# Antibody substitutions against ribosome-binding factor A

The target is ribosome-binding factor A from Thermodesulfobacteriota, a protein that helps the small ribosomal subunit mature. The antibody Fv is modelled on a site formed by a loop and neighboring helices.

Target sequence: MHYRHLRVAELIKEALGLILLEDIRDPDLQGLITISEVEVTPDLKRARVYYRVHGEDEEWARAERGFKRARKYIRHLIGEHVFLKYIPEIDFFPDRRPEDLEKFEKVFRDLSYGKDQEDS

Starting antibody: VH: QVQLVQSGAEVKKPGASVKVSCKAFGYTFTDNWIHWVRQAPGQGLEWVGWINPLIGYAKYAQKFQGRVTMTRDTSISTAYMELSRLRSDDTAVYYCARDASYLFSPAMDVWGQGTMVTVSS VL: DIQMTQSPSSVSASVGDRVTIACRASQDIYIKLNWYQQRPGKAPQLLIYAASSLQSGVPSRFSGSGSGTDFTLTINSLQPEDFATYYCQQHTHGLSTFGGGTKLEIK

Predicted structure:
Amino acid sequence: MHYRHLRVAELIKEALGLILLEDIRDPDLQGLITISEVEVTPDLKRARVYYRVHGEDEEWARAERGFKRARKYIRHLIGEHVFLKYIPEIDFFPDRRPEDLEKFEKVFRDLSYGKDQEDS
Amino acid sequence: QVQLVQSGAEVKKPGASVKVSCKAFGYTFTDNWIHWVRQAPGQGLEWVGWINPLIGYAKYAQKFQGRVTMTRDTSISTAYMELSRLRSDDTAVYYCARDASYLFSPAMDVWGQGTMVTVSS
Amino acid sequence: DIQMTQSPSSVSASVGDRVTIACRASQDIYIKLNWYQQRPGKAPQLLIYAASSLQSGVPSRFSGSGSGTDFTLTINSLQPEDFATYYCQQHTHGLSTFGGGTKLEIK
């Protein structure tokens, strides 16, 4: 019980990867979309799904429309892939955390330690 | 007008390969998956596989795994199916068909005219 | 793989008759079943998608029903152009399969 919502989150994340690749036909969801994180509430009733889109703002806008339109069907498909008695309600959120934030954190850490400078 | 136009009939010997093309007209080629379906003379329909033309990912029926390759060229809106190590029982009409992208059921709404592939010694 | 069993394999009927064709899936496919018509020498044409939804341009004498494992195609008041072979088809978990077909012949 203590870690069940984390295990359910892992199962949903794996299922969503296959669903997006092999099951969903929605034209707005055909691009390179990855699931970065799934969070399931401890009562197992709700799941927050965070996704990344490889593309510009228009591709992100398409994905938002596609997930809104297909939300109930995607929940049904999760139930076909994972063997749970109750499938959480699913909500989709864009994960726009930039790769550059990780680079900034590395740069700040290096500056704090006085590391060697590299040529550009 | 949405249309799929396939390459012409082919006659091959056992052991050879064949590559059939399917050119799309009247819609955005990368919005819809393309299926390949074959039909031997006097027989039913047999699904071969599909390709997502946007990303190039394809999946095949188990029977064809290892002998079929599905590709596409998005610059000319054309899908391809290549079948290798041909046998006489690969003699069939090969169809391409567009996935309609219906939410609840993948359905093949537009079909090419078919390409007859004859494998004979 | 999910197997699709069609019955009957053939049926003889007259213009004006009502005909029902069955399709059974080897496991639950929800409503993910489509029906196609193929006239001799022609490519198949989509009739019904999602078990019961009529494709655009298809006459209303065609109807589909079912969910889970058991599905039917019904043709009310047969017309001469309806004598053809009918296929069901499913798509689940990235894989598609067709039924064996039902040939509808004029009596």

Numbering is sequential along each chain. Antibody residues are marked VH or VL, and unmarked residues belong to the target. The site's loop includes R25, D26, P27, Q30, G31 and L32, while helices supply L21, E22, D23, R62, A70, Y73, H76, E80 and H81.

Structures and outcomes alike are computed, so each verdict comes from a model and not an assay. Each step modifies the running best, initially the starting antibody, and is compared with it.

## Step 1: VH D99P

VH D99, in CDR-H3, lies against R25 and forms a salt bridge with it. What happens with proline here?

Prediction: Computed binding goes down sharply, and the substitution is dropped. The model cannot place the antibody reliably. Losing the charge that pairs with R25 is a likely cause, though proline may also distort the loop.

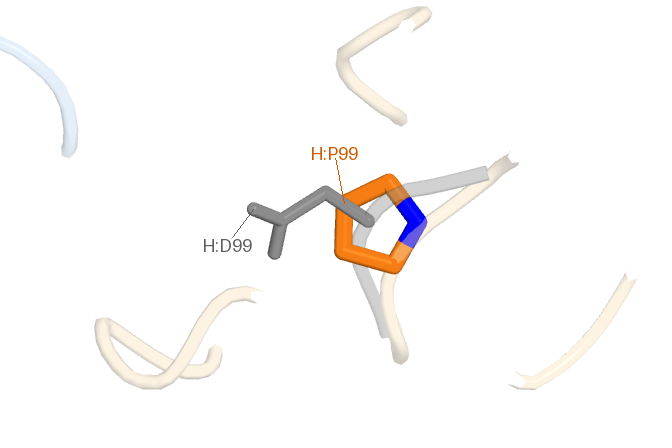
VH D99P, with the old binder laid onto the new pose, has its old side chain in gray and its new one in orange, while target residues, blue in close-ups, are too distant to be drawn. Only one of the repeated predictions is pictured each time, with dashes for its possible hydrogen bonds; the text goes by what most predictions agree on, which may be fewer bonds.

## Step 2: VH W50L

VH W50, in CDR-H2, rests against E22. How does leucine compare?

Prediction: The substitution is expected to reduce affinity, so tryptophan stays. Leucine only grazes R25 and is probably too small to cover E22 as the broad ring does.

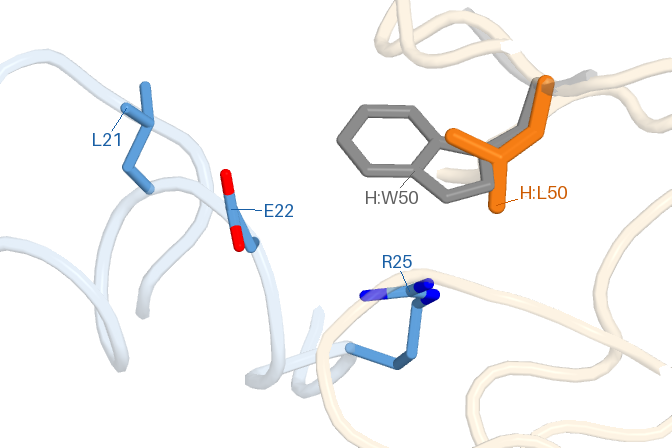
VH W50L is shown with target L21, E22 and R25.

## Step 3: VH W50M / VL G94N

VH W50 contacts E22, and the backbone of VL G94, in CDR-L3, hydrogen-bonds to D23. What follows from methionine and asparagine at these positions?

Prediction: The pair is strongly disfavored by the calculation and is discarded. No dependable pose emerges from which to read contacts. Loss of the ring, crowding at the glycine position, or both could be responsible.

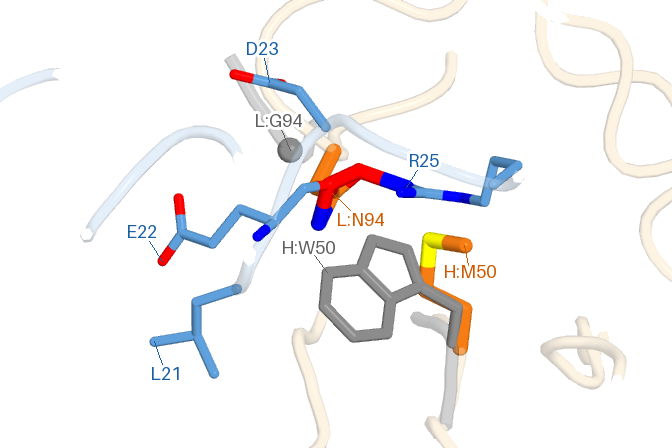
VH W50M / VL G94N appears with target L21, E22, D23 and R25.

## Step 4: VH P106G / VL T92S

VH P106, in CDR-H3, presses against R25, while VL T92, in CDR-L3, just brushes D23 and E80. What does shrinking both do?

Prediction: Predicted binding is essentially unchanged, and the running best stands. Glycine scarcely reaches R25, and serine makes no lasting contact. VH S101 also stops packing against R25, as does VL H93 against H81, suggesting that these contacts are minor or their loss is offset.

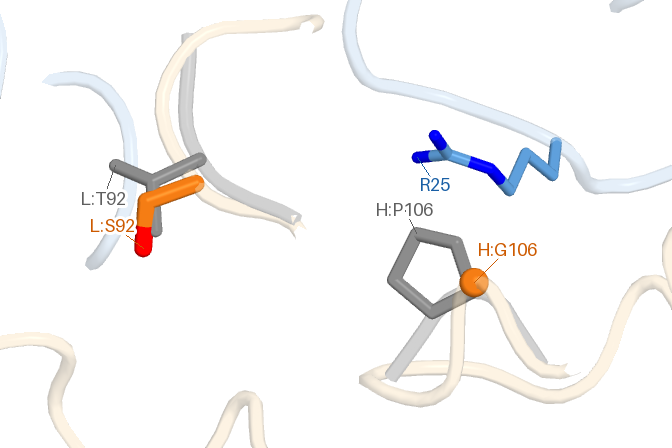
VH P106G / VL T92S is shown with target R25, the old binder laid onto the new pose.

## Step 5: VH S101Y

VH S101, in CDR-H3, touches R25 and hydrogen-bonds to its backbone. How does a bulky tyrosine fare?

Prediction: Computed binding stays about level, so serine remains. Tyrosine spreads over R25, D26 and P27, but the hydrogen bond disappears and VH L103 leaves A70 and Y73. The gains and losses may cancel.

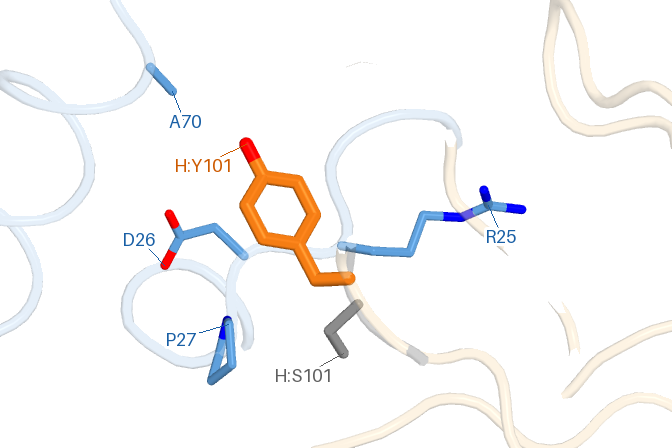
VH S101Y is shown with target R25, D26, P27 and A70, the old binder laid onto the new pose.

## Step 6: VH F104L

VH F104, in CDR-H3, sits against Y73. What if its aromatic side chain becomes aliphatic?

Prediction: The calculation has no clear preference, and phenylalanine is retained. Leucine also meets Y73, so this contact appears to need nonpolar surface more than a ring.

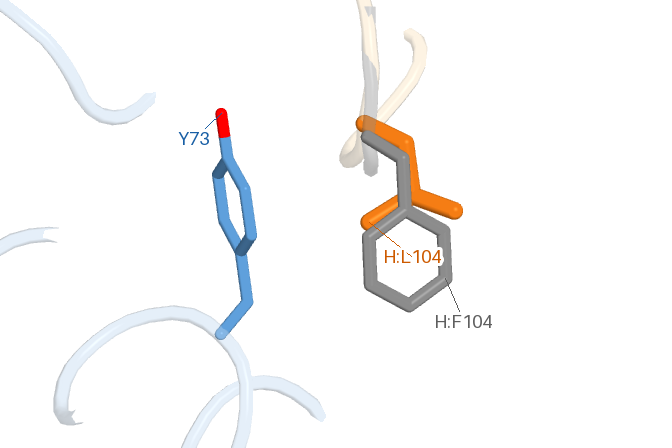
VH F104L appears beside target Y73.

## Step 7: VH F104P / VL G94D

VH F104 contacts Y73, and the VL G94 backbone bonds to D23. What do proline and aspartate do together?

Prediction: They are predicted to impair binding and are not kept. Proline still touches Y73, and its backbone hydrogen-bonds to R25 and Y73, but aspartate has no stable partner. The backbones of VH A100 and VH L103 gain bonds to R25, while the salt bridge from VH D31 to R62 and some packing on Q30 and A70 vanish. A negative charge near acidic E22 and D23 may be the problem, although neither substitution is tested alone.

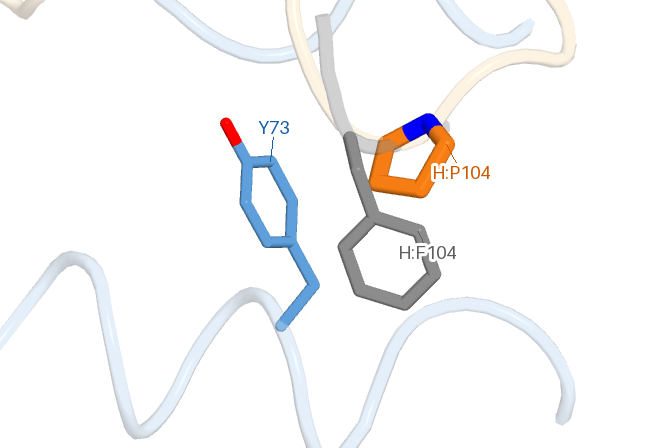
VH F104P is shown with target Y73.

## Step 8: VH W50H / VH K59F

Both CDR-H2 residues lie against E22, and VH K59 also forms a salt bridge with it. How do histidine and phenylalanine compare?

Prediction: Predicted binding is reduced, leaving the running best as it is. Histidine hydrogen-bonds to R25, and phenylalanine covers L21 and E22. However, E22 loses its salt bridge, its hydrogen bond from VH Y57 and its contact with VH W33. A nonpolar ring is probably a poor replacement for the partners of this carboxylate, but the two substitutions cannot be judged separately.

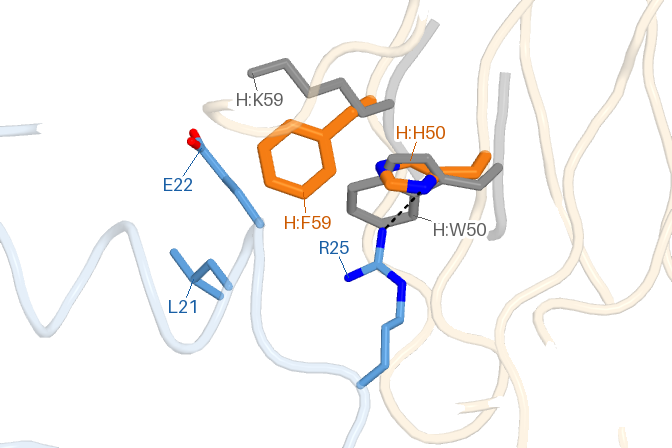
VH W50H / VH K59F appears with target L21, E22 and R25.

## Step 9: VH P106A

The ring of VH P106 rests on R25. What is the effect of alanine?

Prediction: Computed binding goes up, and this variant becomes the running best. Alanine keeps the contact, and the backbones of VH Y102 and VH S105 gain hydrogen bonds to R25. Some contacts go, including the bond from VL H91 to R25. Removing proline's constraint plausibly lets CDR-H3 settle around the arginine, while the methyl group preserves packing that glycine largely lacks in step 4.

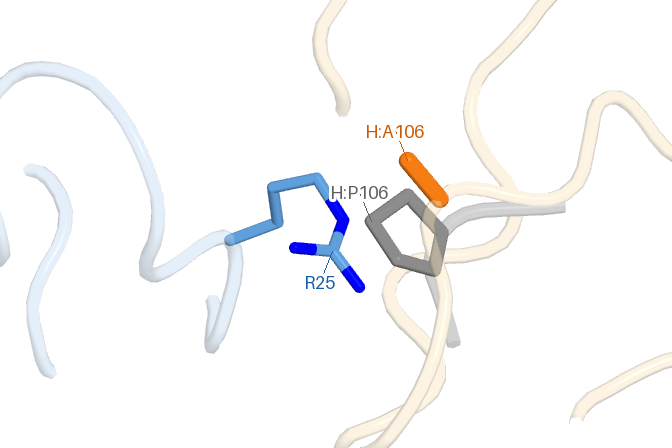
VH P106A is shown with target R25.

## Step 10: VL K32R

VL K32, in CDR-L1, forms a salt bridge with E80. Does it matter which basic side chain sits here?

Prediction: Arginine is expected to enhance affinity and joins VH P106A in the running best. It keeps the salt bridge and adds a hydrogen bond to Y73, while VL H93 now touches and hydrogen-bonds to E80. The broad guanidinium group likely serves two partners more easily than lysine's amine can.

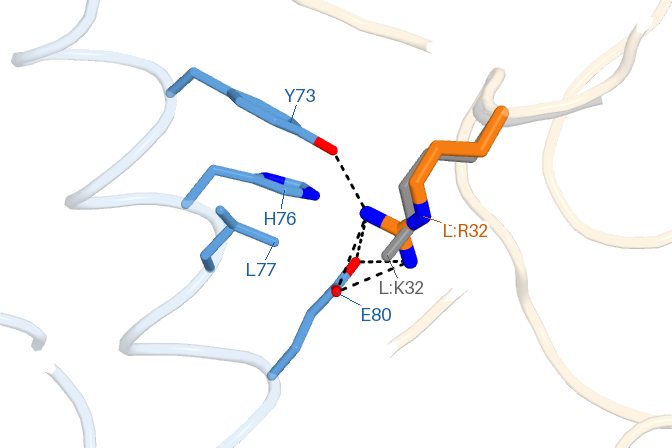
VL K32R appears with target Y73, H76, L77 and E80.

## Step 11: VH L54Y / VH S101G

In the running best, VH L54 of CDR-H2 contacts Q30, while VH S101 touches P27 and bonds to the R25 backbone. What happens when the first grows and the second shrinks?

Prediction: The pair is favored by the calculation, and both are carried forward. Tyrosine lies across Q30 and G31, and glycine only skims R25, D26 and P27. New backbone hydrogen bonds link VH L103 to R25 and VL G94 to E22. The flat ring may suit the exposed backbone at G31, and glycine may free CDR-H3, but neither can be credited alone.

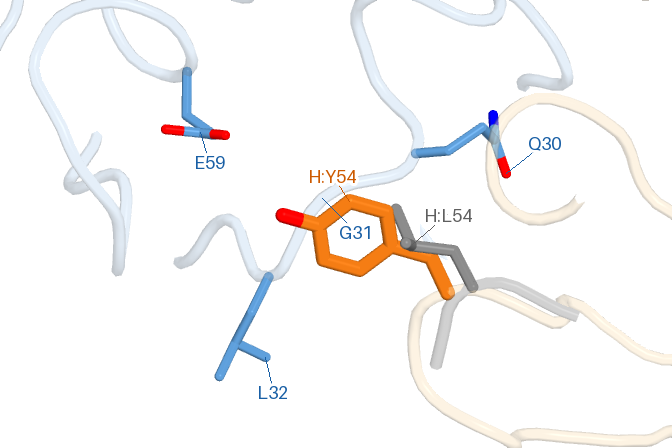
VH L54Y is shown with target Q30, G31, L32 and E59.

## Step 12: VH Y102F

VH Y102, in CDR-H3, hydrogen-bonds to R25 through its backbone. What does removing its hydroxyl do?

Prediction: Expected affinity is about the same, and tyrosine stays. Phenylalanine makes the same backbone bond, which probably explains why the hydroxyl matters little.

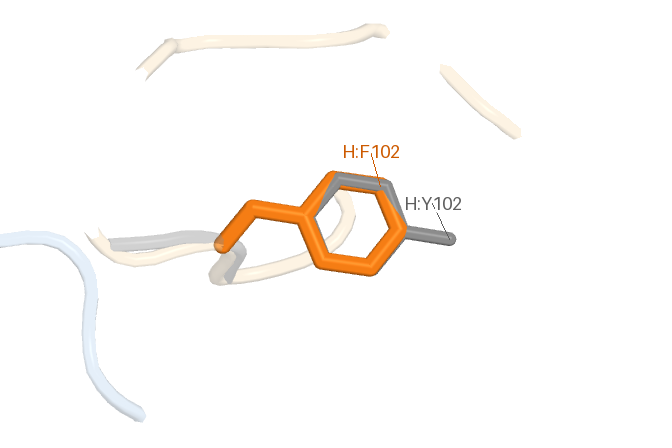
VH Y102F is shown with no target residue close enough to be drawn.

## Step 13: VH Y57R

VH Y57, in CDR-H2, lies on L21 and E22 and hydrogen-bonds to the latter. How does a positive charge fare here?

Prediction: Predicted binding is practically unchanged, so arginine is not adopted. It touches L21 and forms a salt bridge with E22, but its position no longer packs against E22, and VH L103 loses its bond to R25. The exchange seems roughly even.

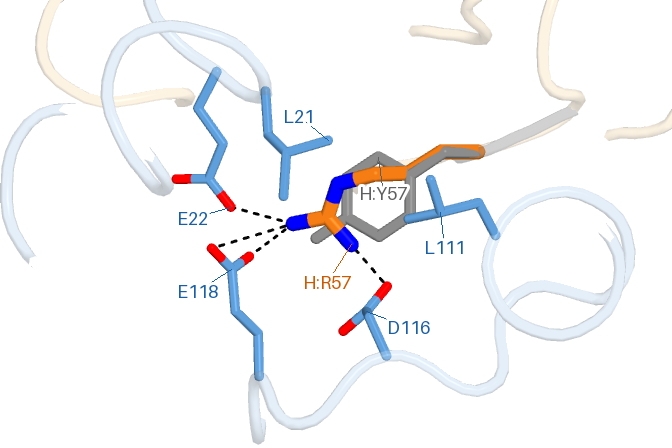
VH Y57R is shown with target L21, E22, L111, D116 and E118, the old binder laid onto the new pose.

## Step 14: VH D31Y

VH D31, in CDR-H1, touches P27 and forms a salt bridge with R62. What if a ring replaces the charge?

Prediction: Computed binding holds roughly steady, and aspartate remains. Tyrosine lies against both P27 and R62, and this packing may compensate for the salt bridge.

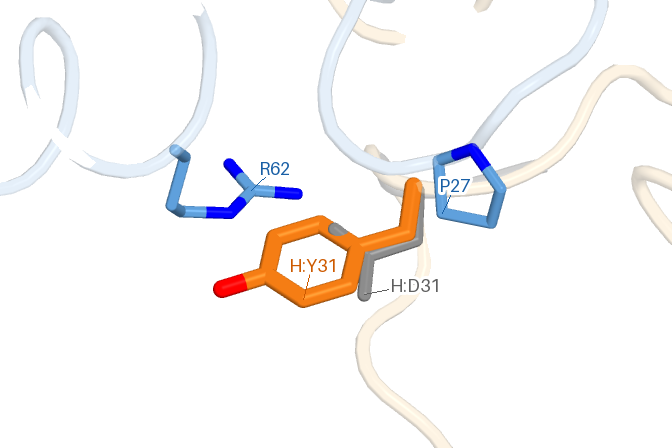
VH D31Y appears with target P27 and R62.

## The best design and what the target wants

The highest-ranked variant carries VH L54Y / VH S101G / VH P106A / VL K32R. Its predicted binding is greatly improved over the start, and its interface is modelled with confidence.

Final antibody: VH: QVQLVQSGAEVKKPGASVKVSCKAFGYTFTDNWIHWVRQAPGQGLEWVGWINPYIGYAKYAQKFQGRVTMTRDTSISTAYMELSRLRSDDTAVYYCARDAGYLFSAAMDVWGQGTMVTVSS VL: DIQMTQSPSSVSASVGDRVTIACRASQDIYIRLNWYQQRPGKAPQLLIYAASSLQSGVPSRFSGSGSGTDFTLTINSLQPEDFATYYCQQHTHGLSTFGGGTKLEIK

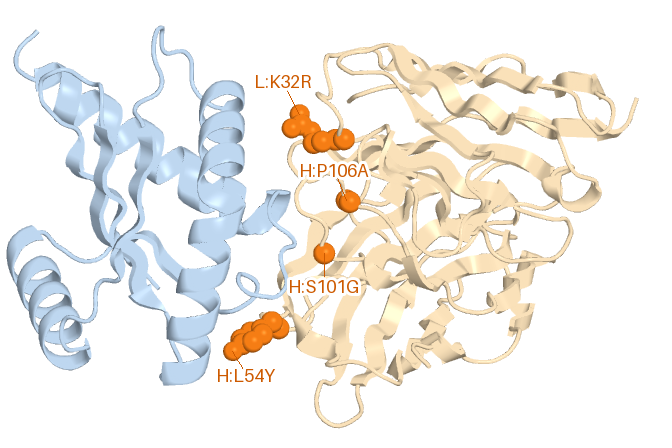
The whole final complex shows the target in pale blue, the binder in pale orange and the side chains that differ from the start as orange spheres.

The predictions favor a binder that surrounds R25 and E22. For R25, that means an acid at VH 99, a small alanine at VH 106 and a CDR-H3 backbone able to accept hydrogen bonds. For E22, it means tryptophans at VH 33 and VH 50, a positive charge at VH 59, and tyrosine or arginine at VH 57.

Farther out, they favor arginine at VL 32 to span Y73 and E80, and tyrosine at VH 54 over Q30 and G31 when paired with glycine at VH 101. They tolerate tyrosine at VH 31, phenylalanine at VH 102 and leucine at VH 104.

They argue against proline at VH 99 and smaller side chains at VH 50. On the weaker evidence of paired substitutions, they also discourage phenylalanine at VH 59, proline at VH 104, and asparagine or aspartate in place of VL G94.